# Shaping a minibinder against ribonuclease VapC

Target, the bacterial ribonuclease VapC: MPAEAPSVAFLDSNVLIYALGCDAAKKAVAVALLESEAVISTQVLGEIANVMRRKLGFTPQQADEVVADMIRRLDVVLIAPQTILSALQLAQRYSLSHFDAQIVASALEAGCEVLYSEDMQAGQVFDDRLRVVNPFATQAC

Starting binder, 64 residues: SKMERLIFLMQLTAAANQPPEEFEKGLAELKDQVSPEDLEKFRELYRAGKIDETIAYGKEVMDQ

Computed backbone of the complex, before any changes:
């Protein structure tokens, strides 16, 4: 369970995708994270909009309404030119794909201490201050 | 809550765009958030092919 004290956490796109999906266990985890004080970026918004339209059958009107609601209710940070420059450096330093590096850059810029992602290496720490957590991992390992 | 509304409507919309078996699975995950009467109304609208109306009813329920 998340601690009572709020921590600033960034959500990778796959967390939002699980909130929309059919895997009940992962959906429940994703919903709990969305109800915490969570940050996403305009990159994450774009990725989820694409999934809604191309994979989940949302009409343009349906996707527009959901994205508008997300903008009103979530802390959404912008991808700025500085974000791109930071992402290029992070991609080289940590051997990340560009879009993973943009996620990391955004989380660092937002002052997040935790990045929730299924796909990035759990436990990895970026710049001594941003830790990757896989919220879908079991404790059995 | 405002986040509860967002999550509910995202999940209802995703379910409403799916074939009947997946719709029922998605609706079952929402059962604790609405009344049994609301669940049956969602099914009625969905089965009639009224997807936009299904989602609109969900907004009414959550905006009460």
């Amino acid at each position: 369970m998340p601690a009572e004290a709020p921590s600033v956490a960034f959500l990778d796109s796959n967390v939002l995708i699980y909130a929309l999906g059919c895997d009940a266990a992962k959906k429940a985890v994703a919903v709990a994270l969305l109800e915490s004080e969570a940050v996403i970026s305009t990159q994450v918004l774009g990725e989820i909009a694409n999934v809604m339209r191309r994979k989940l059958g949302f009409t343009p009107q349906q996707a527009d309404e959901v994205v508008a609601d997300m903008i009103r209710r979530l802390d959404v940070v912008l991808i700025a030119p500085q974000t791109i420059l930071s992402a290029l450096q992070l991609a080289q330093r940590y051997s990340l794909s560009h879009f993973d590096a943009q996620i990391v850059a955004s989380a660092l810029e937002a002052g997040c201490e935790v990045l929730y992602s299924e796909d990035m290496q759990a436990g990895q720490v970026f710049d001594d201050r941003l830790r990757v957590v896989n919220p879908f991992a079991t404790q059995a390992c | 809550s405002k986040m509860e509304r967002l999550i509910f409507l995202m999940q209802l919309t995703a379910a409403a765009n799916q074939p009947p078996e997946e719709f029922e699975k998605g609706l079952a995950e929402l059962k604790d958030q609405v009344s049994p009467e609301d669940l049956e109304k969602f099914r009625e609208l969905y089965r009639a092919g009224k997807i936009d109306e299904t989602i609109a009813y969900g907004k009414e329920v959550m905006d009460q």

The binder's first helix lies across a hydrophobic target patch that includes Leu20, Val31, Leu34, Phe58, Val66 and Met70, bordered by Lys27, Glu35, Gln62, Glu65, Asp69 and Arg73. All structures and binding outcomes here are computed, and none has been measured.

Each candidate is made from the working design, initially the starting binder, and compared with it. Mutated residues are the binder's, and the partners they touch are the target's.

## Helix 1 and its neighbours

Would you expect glutamate in place of Arg5, tryptophan in place of Leu6, isoleucine in place of Ala14 and arginine in place of Asp52 to loosen the hold? Arg5 pairs with Asp69, Leu6 touches Asp69, Met70 and Arg73, Ala14 meets Phe58, and Asp52 grazes Gln62.

Prediction: Yes, greatly, and the model cannot place the binder reliably. Charge repulsion from Asp69 or crowding could be responsible.

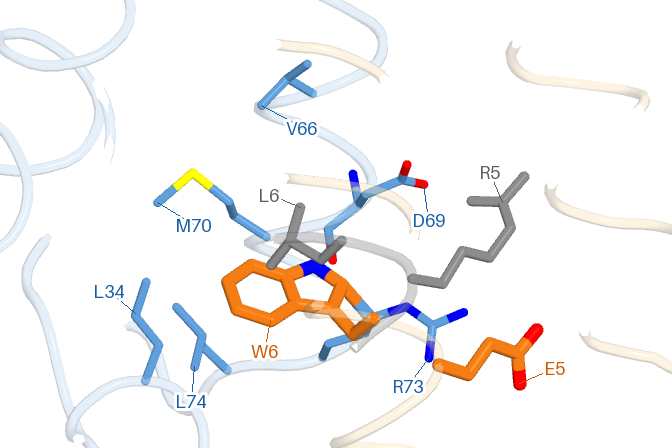
Trp6 and Glu5 near target Asp69, Met70 and Arg73, with old side chains gray, new ones orange and target residues blue. These views use one predicted model apiece and draw its polar contacts as dashes; the text goes by what most predictions agree on, which may be fewer bonds.

Does a candidate with arginine in place of Asn17, which touches Gly57 and hydrogen-bonds to Gln62, bind less well?

Prediction: Yes, far less well, with no dependable pose. Arginine may be too long to reproduce the short amide's hydrogen bond.

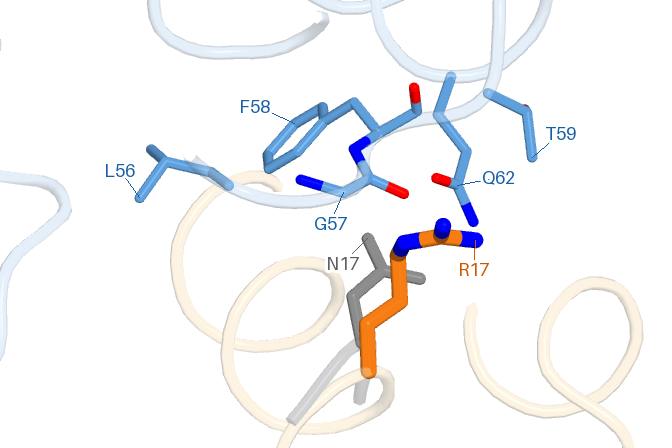
Arg17, overlaid on the earlier pose, near target Gly57 and Gln62.

Can leucine in place of Gln11 and glutamine in place of Asn17 out-bind the working design? Gln11 touches Lys27 and hydrogen-bonds to the Ala19 backbone, while Asn17 bonds to Gln62.

Prediction: No, the pair falls short, and its placement is uncertain. Leucine's side chain cannot hydrogen-bond, and glutamine may overreach.

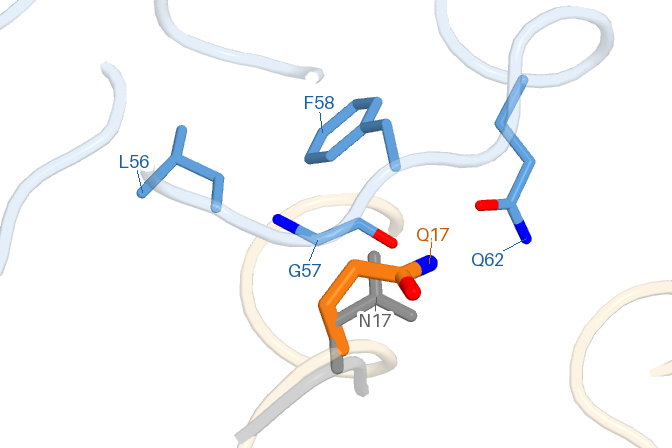
Gln17 near target Gly57, Phe58 and Gln62.

True or false: histidine in place of Met3 and arginine in place of Met10 weaken binding? Met3 touches Leu34, Glu35, Arg73 and Leu74, and Met10 rests on Leu20 and Val66.

Prediction: True, severely, and no clear pose emerges. Burying arginine's charge in the hydrophobic patch is a plausible cause.

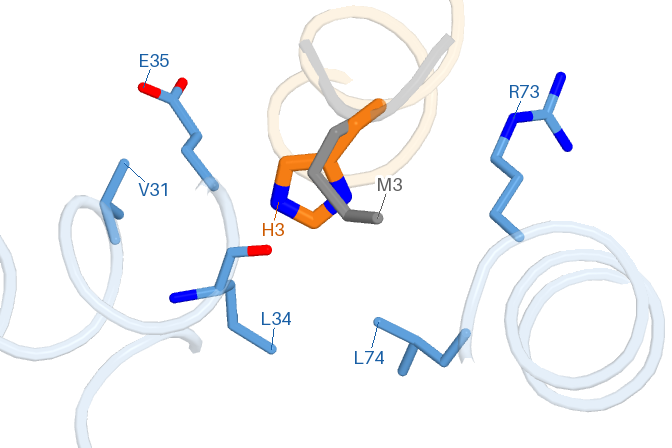
His3, overlaid on the earlier pose, near target Leu34 and Arg73.

Would you expect leucine in place of both Met10 and Asn17, with tyrosine in place of both Thr13 and Lys59, to loosen the hold? Met10 covers Leu20 and Val66, Thr13 meets Phe58 and Gln62, Asn17 bonds to Gln62, and Lys59 pairs with Glu65.

Prediction: Yes, sharply, leaving the pose unresolved. Giving up a hydrogen bond and a salt bridge while adding bulk probably hurts.

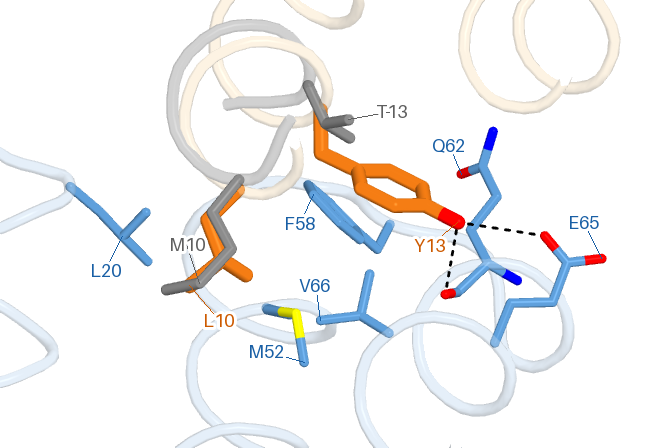
Tyr13 and Leu10 near target Leu20, Phe58 and Val66.

Does the binder hold less well with tyrosine in place of Leu6, valine in place of Ala14, arginine in place of Gln18 and alanine in place of Glu29? Leu6 lies against Asp69, Met70 and Arg73, Ala14 meets Phe58, Gln18 brushes Leu56, and Glu29 pairs with Lys27.

Prediction: Yes, much less well, without a trustworthy pose. Crowding at positions 6 and 14, or removal of the salt bridge, may explain it.

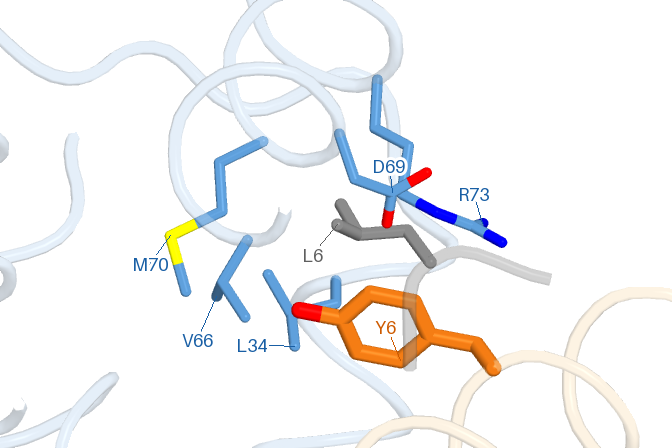
Tyr6 near target Asp69, Met70 and Arg73.

Can a candidate with phenylalanine in place of Leu12, lysine in place of Thr13, valine in place of Ala14 and alanine in place of Gln64 bind better? Thr13 and Ala14 touch Phe58, and the other two have no lasting partner.

Prediction: No, it falls far short and cannot be placed with confidence. Space beside Phe58 may be tight.

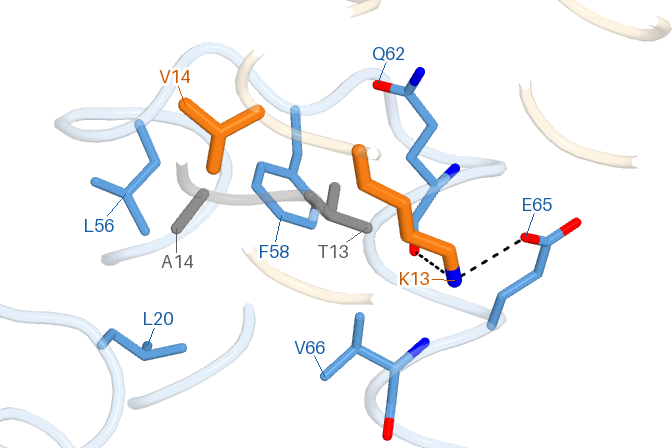
Lys13 and Val14 near target Phe58 and Gln62.

True or false: glutamine in place of Asn17 and glutamate in place of Asp52 weaken binding? Asn17 bonds to Gln62, which Asp52 only grazes.

Prediction: True, greatly, and the pose is uncertain. Each mutation adds just one methylene, so reach may matter around target Gln62.

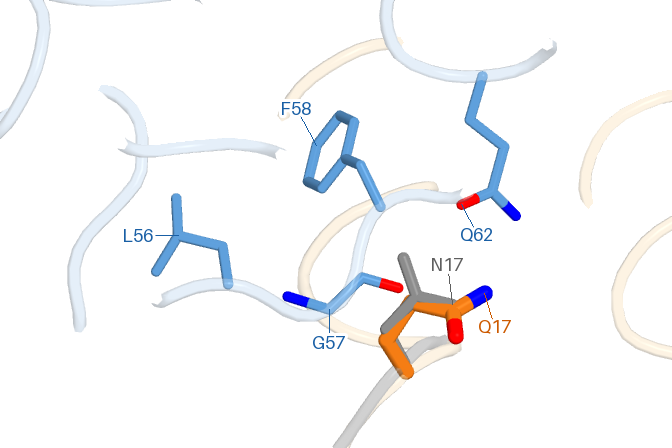
Gln17, overlaid on the earlier pose, near target Phe58 and Gln62.

Would you expect lysine in place of Met3, alanine in place of Met10, glutamine in place of Asn17 and serine in place of Glu29 to loosen the hold? The old residues engage Leu34, Leu20, Gln62 and Lys27 respectively, among others.

Prediction: Yes, drastically, with no reliable pose. Both hydrophobic and polar contacts probably suffer. The starting binder remains the working design.

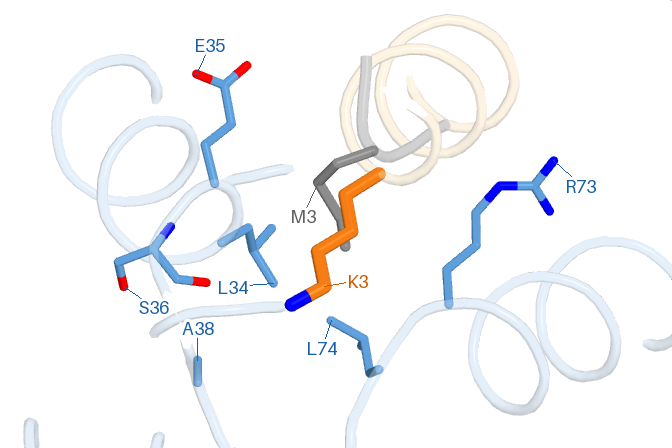
Lys3, overlaid on the earlier pose, near target Leu34, Glu35 and Arg73.

## The N-terminal loop and position 9

Does a candidate with histidine in place of Met3 and arginine in place of Leu9 bind less well? Met3 sits against Leu34, Glu35, Arg73 and Leu74, while Leu9 has no regular partner.

Prediction: No, it binds better and becomes the working design. His3 hydrogen-bonds to the backbone of target Leu34 and Arg73. Arg9 forms salt bridges with Glu65 and Asp69, though it also nears target Arg72, and the binder's Arg5 loses its bridge to Asp69. Either mutation could supply the gain, but the result suggests that Arg10 was the problem when His3 appeared earlier.

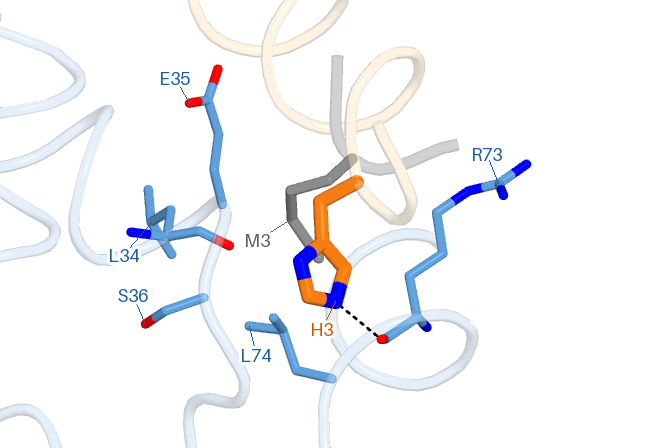
His3 near target Leu34, Arg73 and Leu74.

Can lysine in place of Ser1, glutamine in place of Arg9, serine in place of Gln18 and methionine in place of Phe42 out-bind the working design? Arg9 bridges Glu65 and Asp69, Gln18 skims Cys22 and Leu56, and the others lack steady contacts.

Prediction: Yes, and all four carry forward. Lys1 reaches Glu35, and Gln9 touches Val66 and Asp69 without the salt bridges or the like charge near Arg72. Ser18 and Met42 have no steady partners. The binder's Lys2 gains a backbone hydrogen bond to Glu35, and its Asp52 bonds to Gln62. These additions may outweigh the lost bridges, though no mutation is isolated.

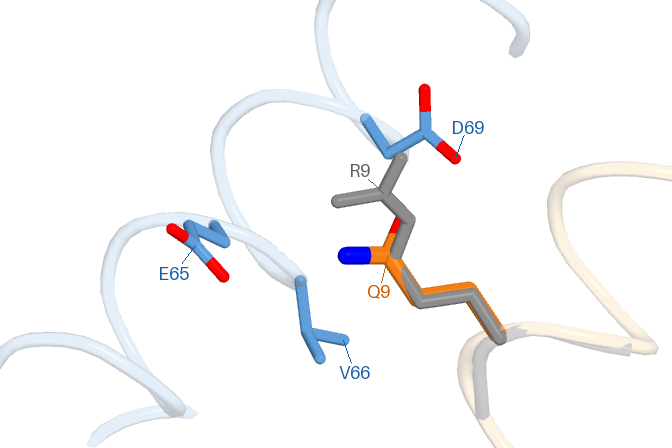
Gln9 near target Glu65, Val66 and Asp69.

True or false: histidine in place of Gln9, which touches Val66 and Asp69, weakens binding?

Prediction: False; it binds better and becomes the working design. His9 lies against Glu65, Val66 and Asp69 and hydrogen-bonds to Asp69, while the binder's Leu6 regains contact with Arg73. The ring likely suits this acidic edge by combining a broad surface with a hydrogen-bond donor.

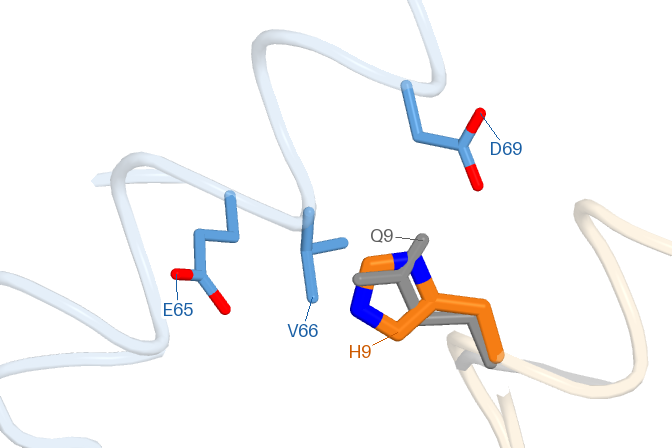
His9 near target Glu65, Val66 and Asp69.

## The hydrophobic face and its rim

Would you expect leucine in place of both Ile7 and Met10, alanine in place of Thr13 and glutamine in place of Asn17 to loosen the hold? Ile7 touches Val31, Leu34 and Glu35, and Met10 touches Leu20, Leu34 and Met70. Thr13 meets Phe58, Gln62 and Val66, and Asn17 bonds to Gln62.

Prediction: Yes, greatly, so these are discarded. Leu7 keeps its partners, but Leu10 loses Leu34, Ala13 retains only Phe58, and Gln17 bonds to the Leu56 backbone instead of Gln62. Thinner packing is a likely contributor.

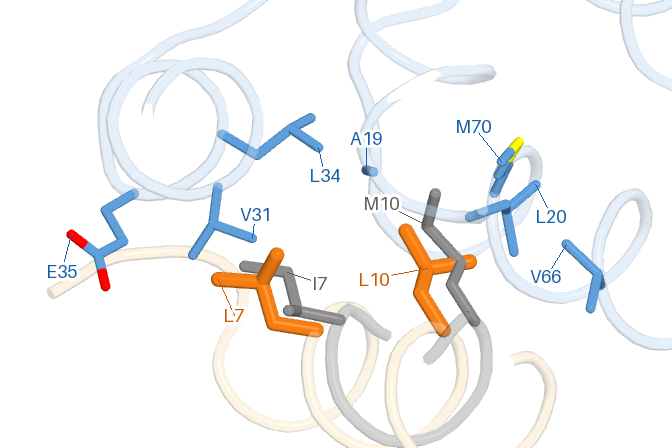
Leu10 and Leu7 near target Leu20, Val31, Leu34 and Met70.

Does the binder hold less well with glutamate in place of Leu6 and tyrosine in place of Ile7? Leu6 touches Asp69, Met70, Arg73 and Leu74, and Ile7 touches Val31, Leu34 and Glu35.

Prediction: Yes, far less well, with no credible pose, and the pair is dropped. Glutamate may be repelled by Asp69, and tyrosine may not fit.

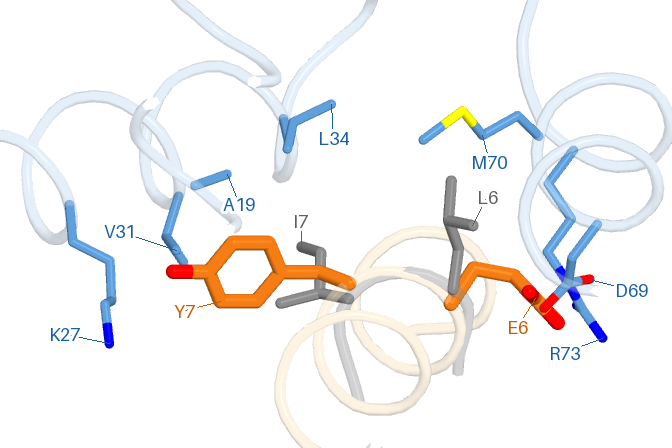
Glu6 and Tyr7, overlaid on the earlier pose, near target Val31, Leu34 and Asp69.

Can arginine in place of Glu22, which grazes target Cys22, out-bind the working design?

Prediction: No, it roughly ties and is not kept. Arg22 rests against Cys22, but this peripheral contact apparently adds little.

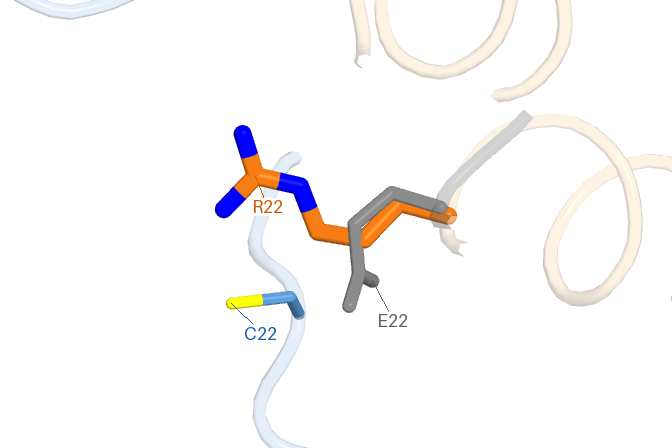
Arg22 beside target Cys22.

True or false: glutamate in place of His9, which touches Glu65 and Val66 and bonds to Asp69, weakens binding?

Prediction: True, severely, so His9 stays. Glu9 still touches Val66 and Asp69 but brings negative charge beside Glu65 and Asp69, making repulsion the likely cause. The binder's His3 also loses its backbone hydrogen bonds to the target.

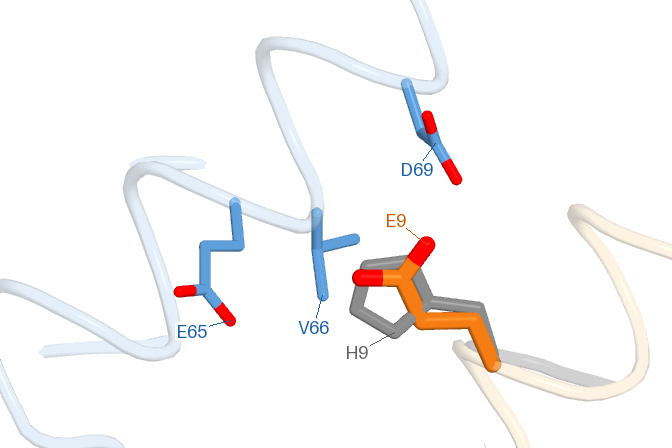
Glu9 near target Glu65, Val66 and Asp69.

## What the predictions favor

The best design carries Lys1, His3, His9, Ser18 and Met42. It has a confidently modelled interface and is predicted to bind far better than the start.

Final sequence: KKHERLIFHMQLTAAANSPPEEFEKGLAELKDQVSPEDLEKMRELYRAGKIDETIAYGKEVMDQ

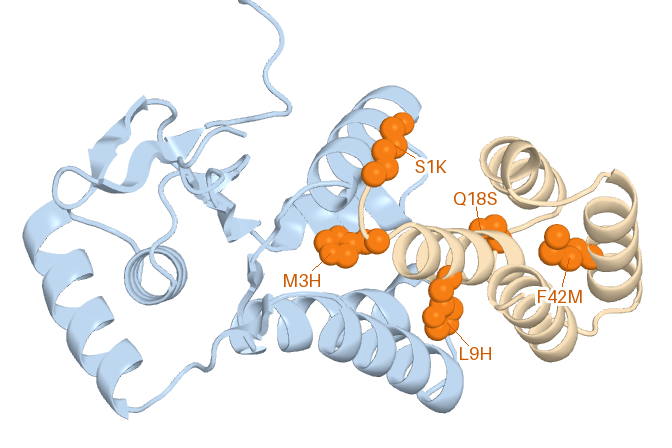
The final complex, with the target pale blue, the binder pale orange and side chains that differ from the start as orange spheres.

The predictions favor the binder's aliphatic Leu6, Ile7 and Met10 on the hydrophobic patch, with compact Thr13 and Ala14 beside target Phe58. Bulky or charged replacements here fare poorly, though always alongside other mutations. Position 17 favors asparagine's short reach to target Gln62.

At the rim, the favored design sets Lys1 and Lys2 against target Glu35 and Glu37, and His3 against the backbone of Leu34 and Arg73. It keeps salt bridges from its Glu29 to target Lys27 and from its Lys59 to target Glu65. The clearest preference is at position 9, where the predictions favor histidine donating a hydrogen bond to target Asp69 and argue against negative charge.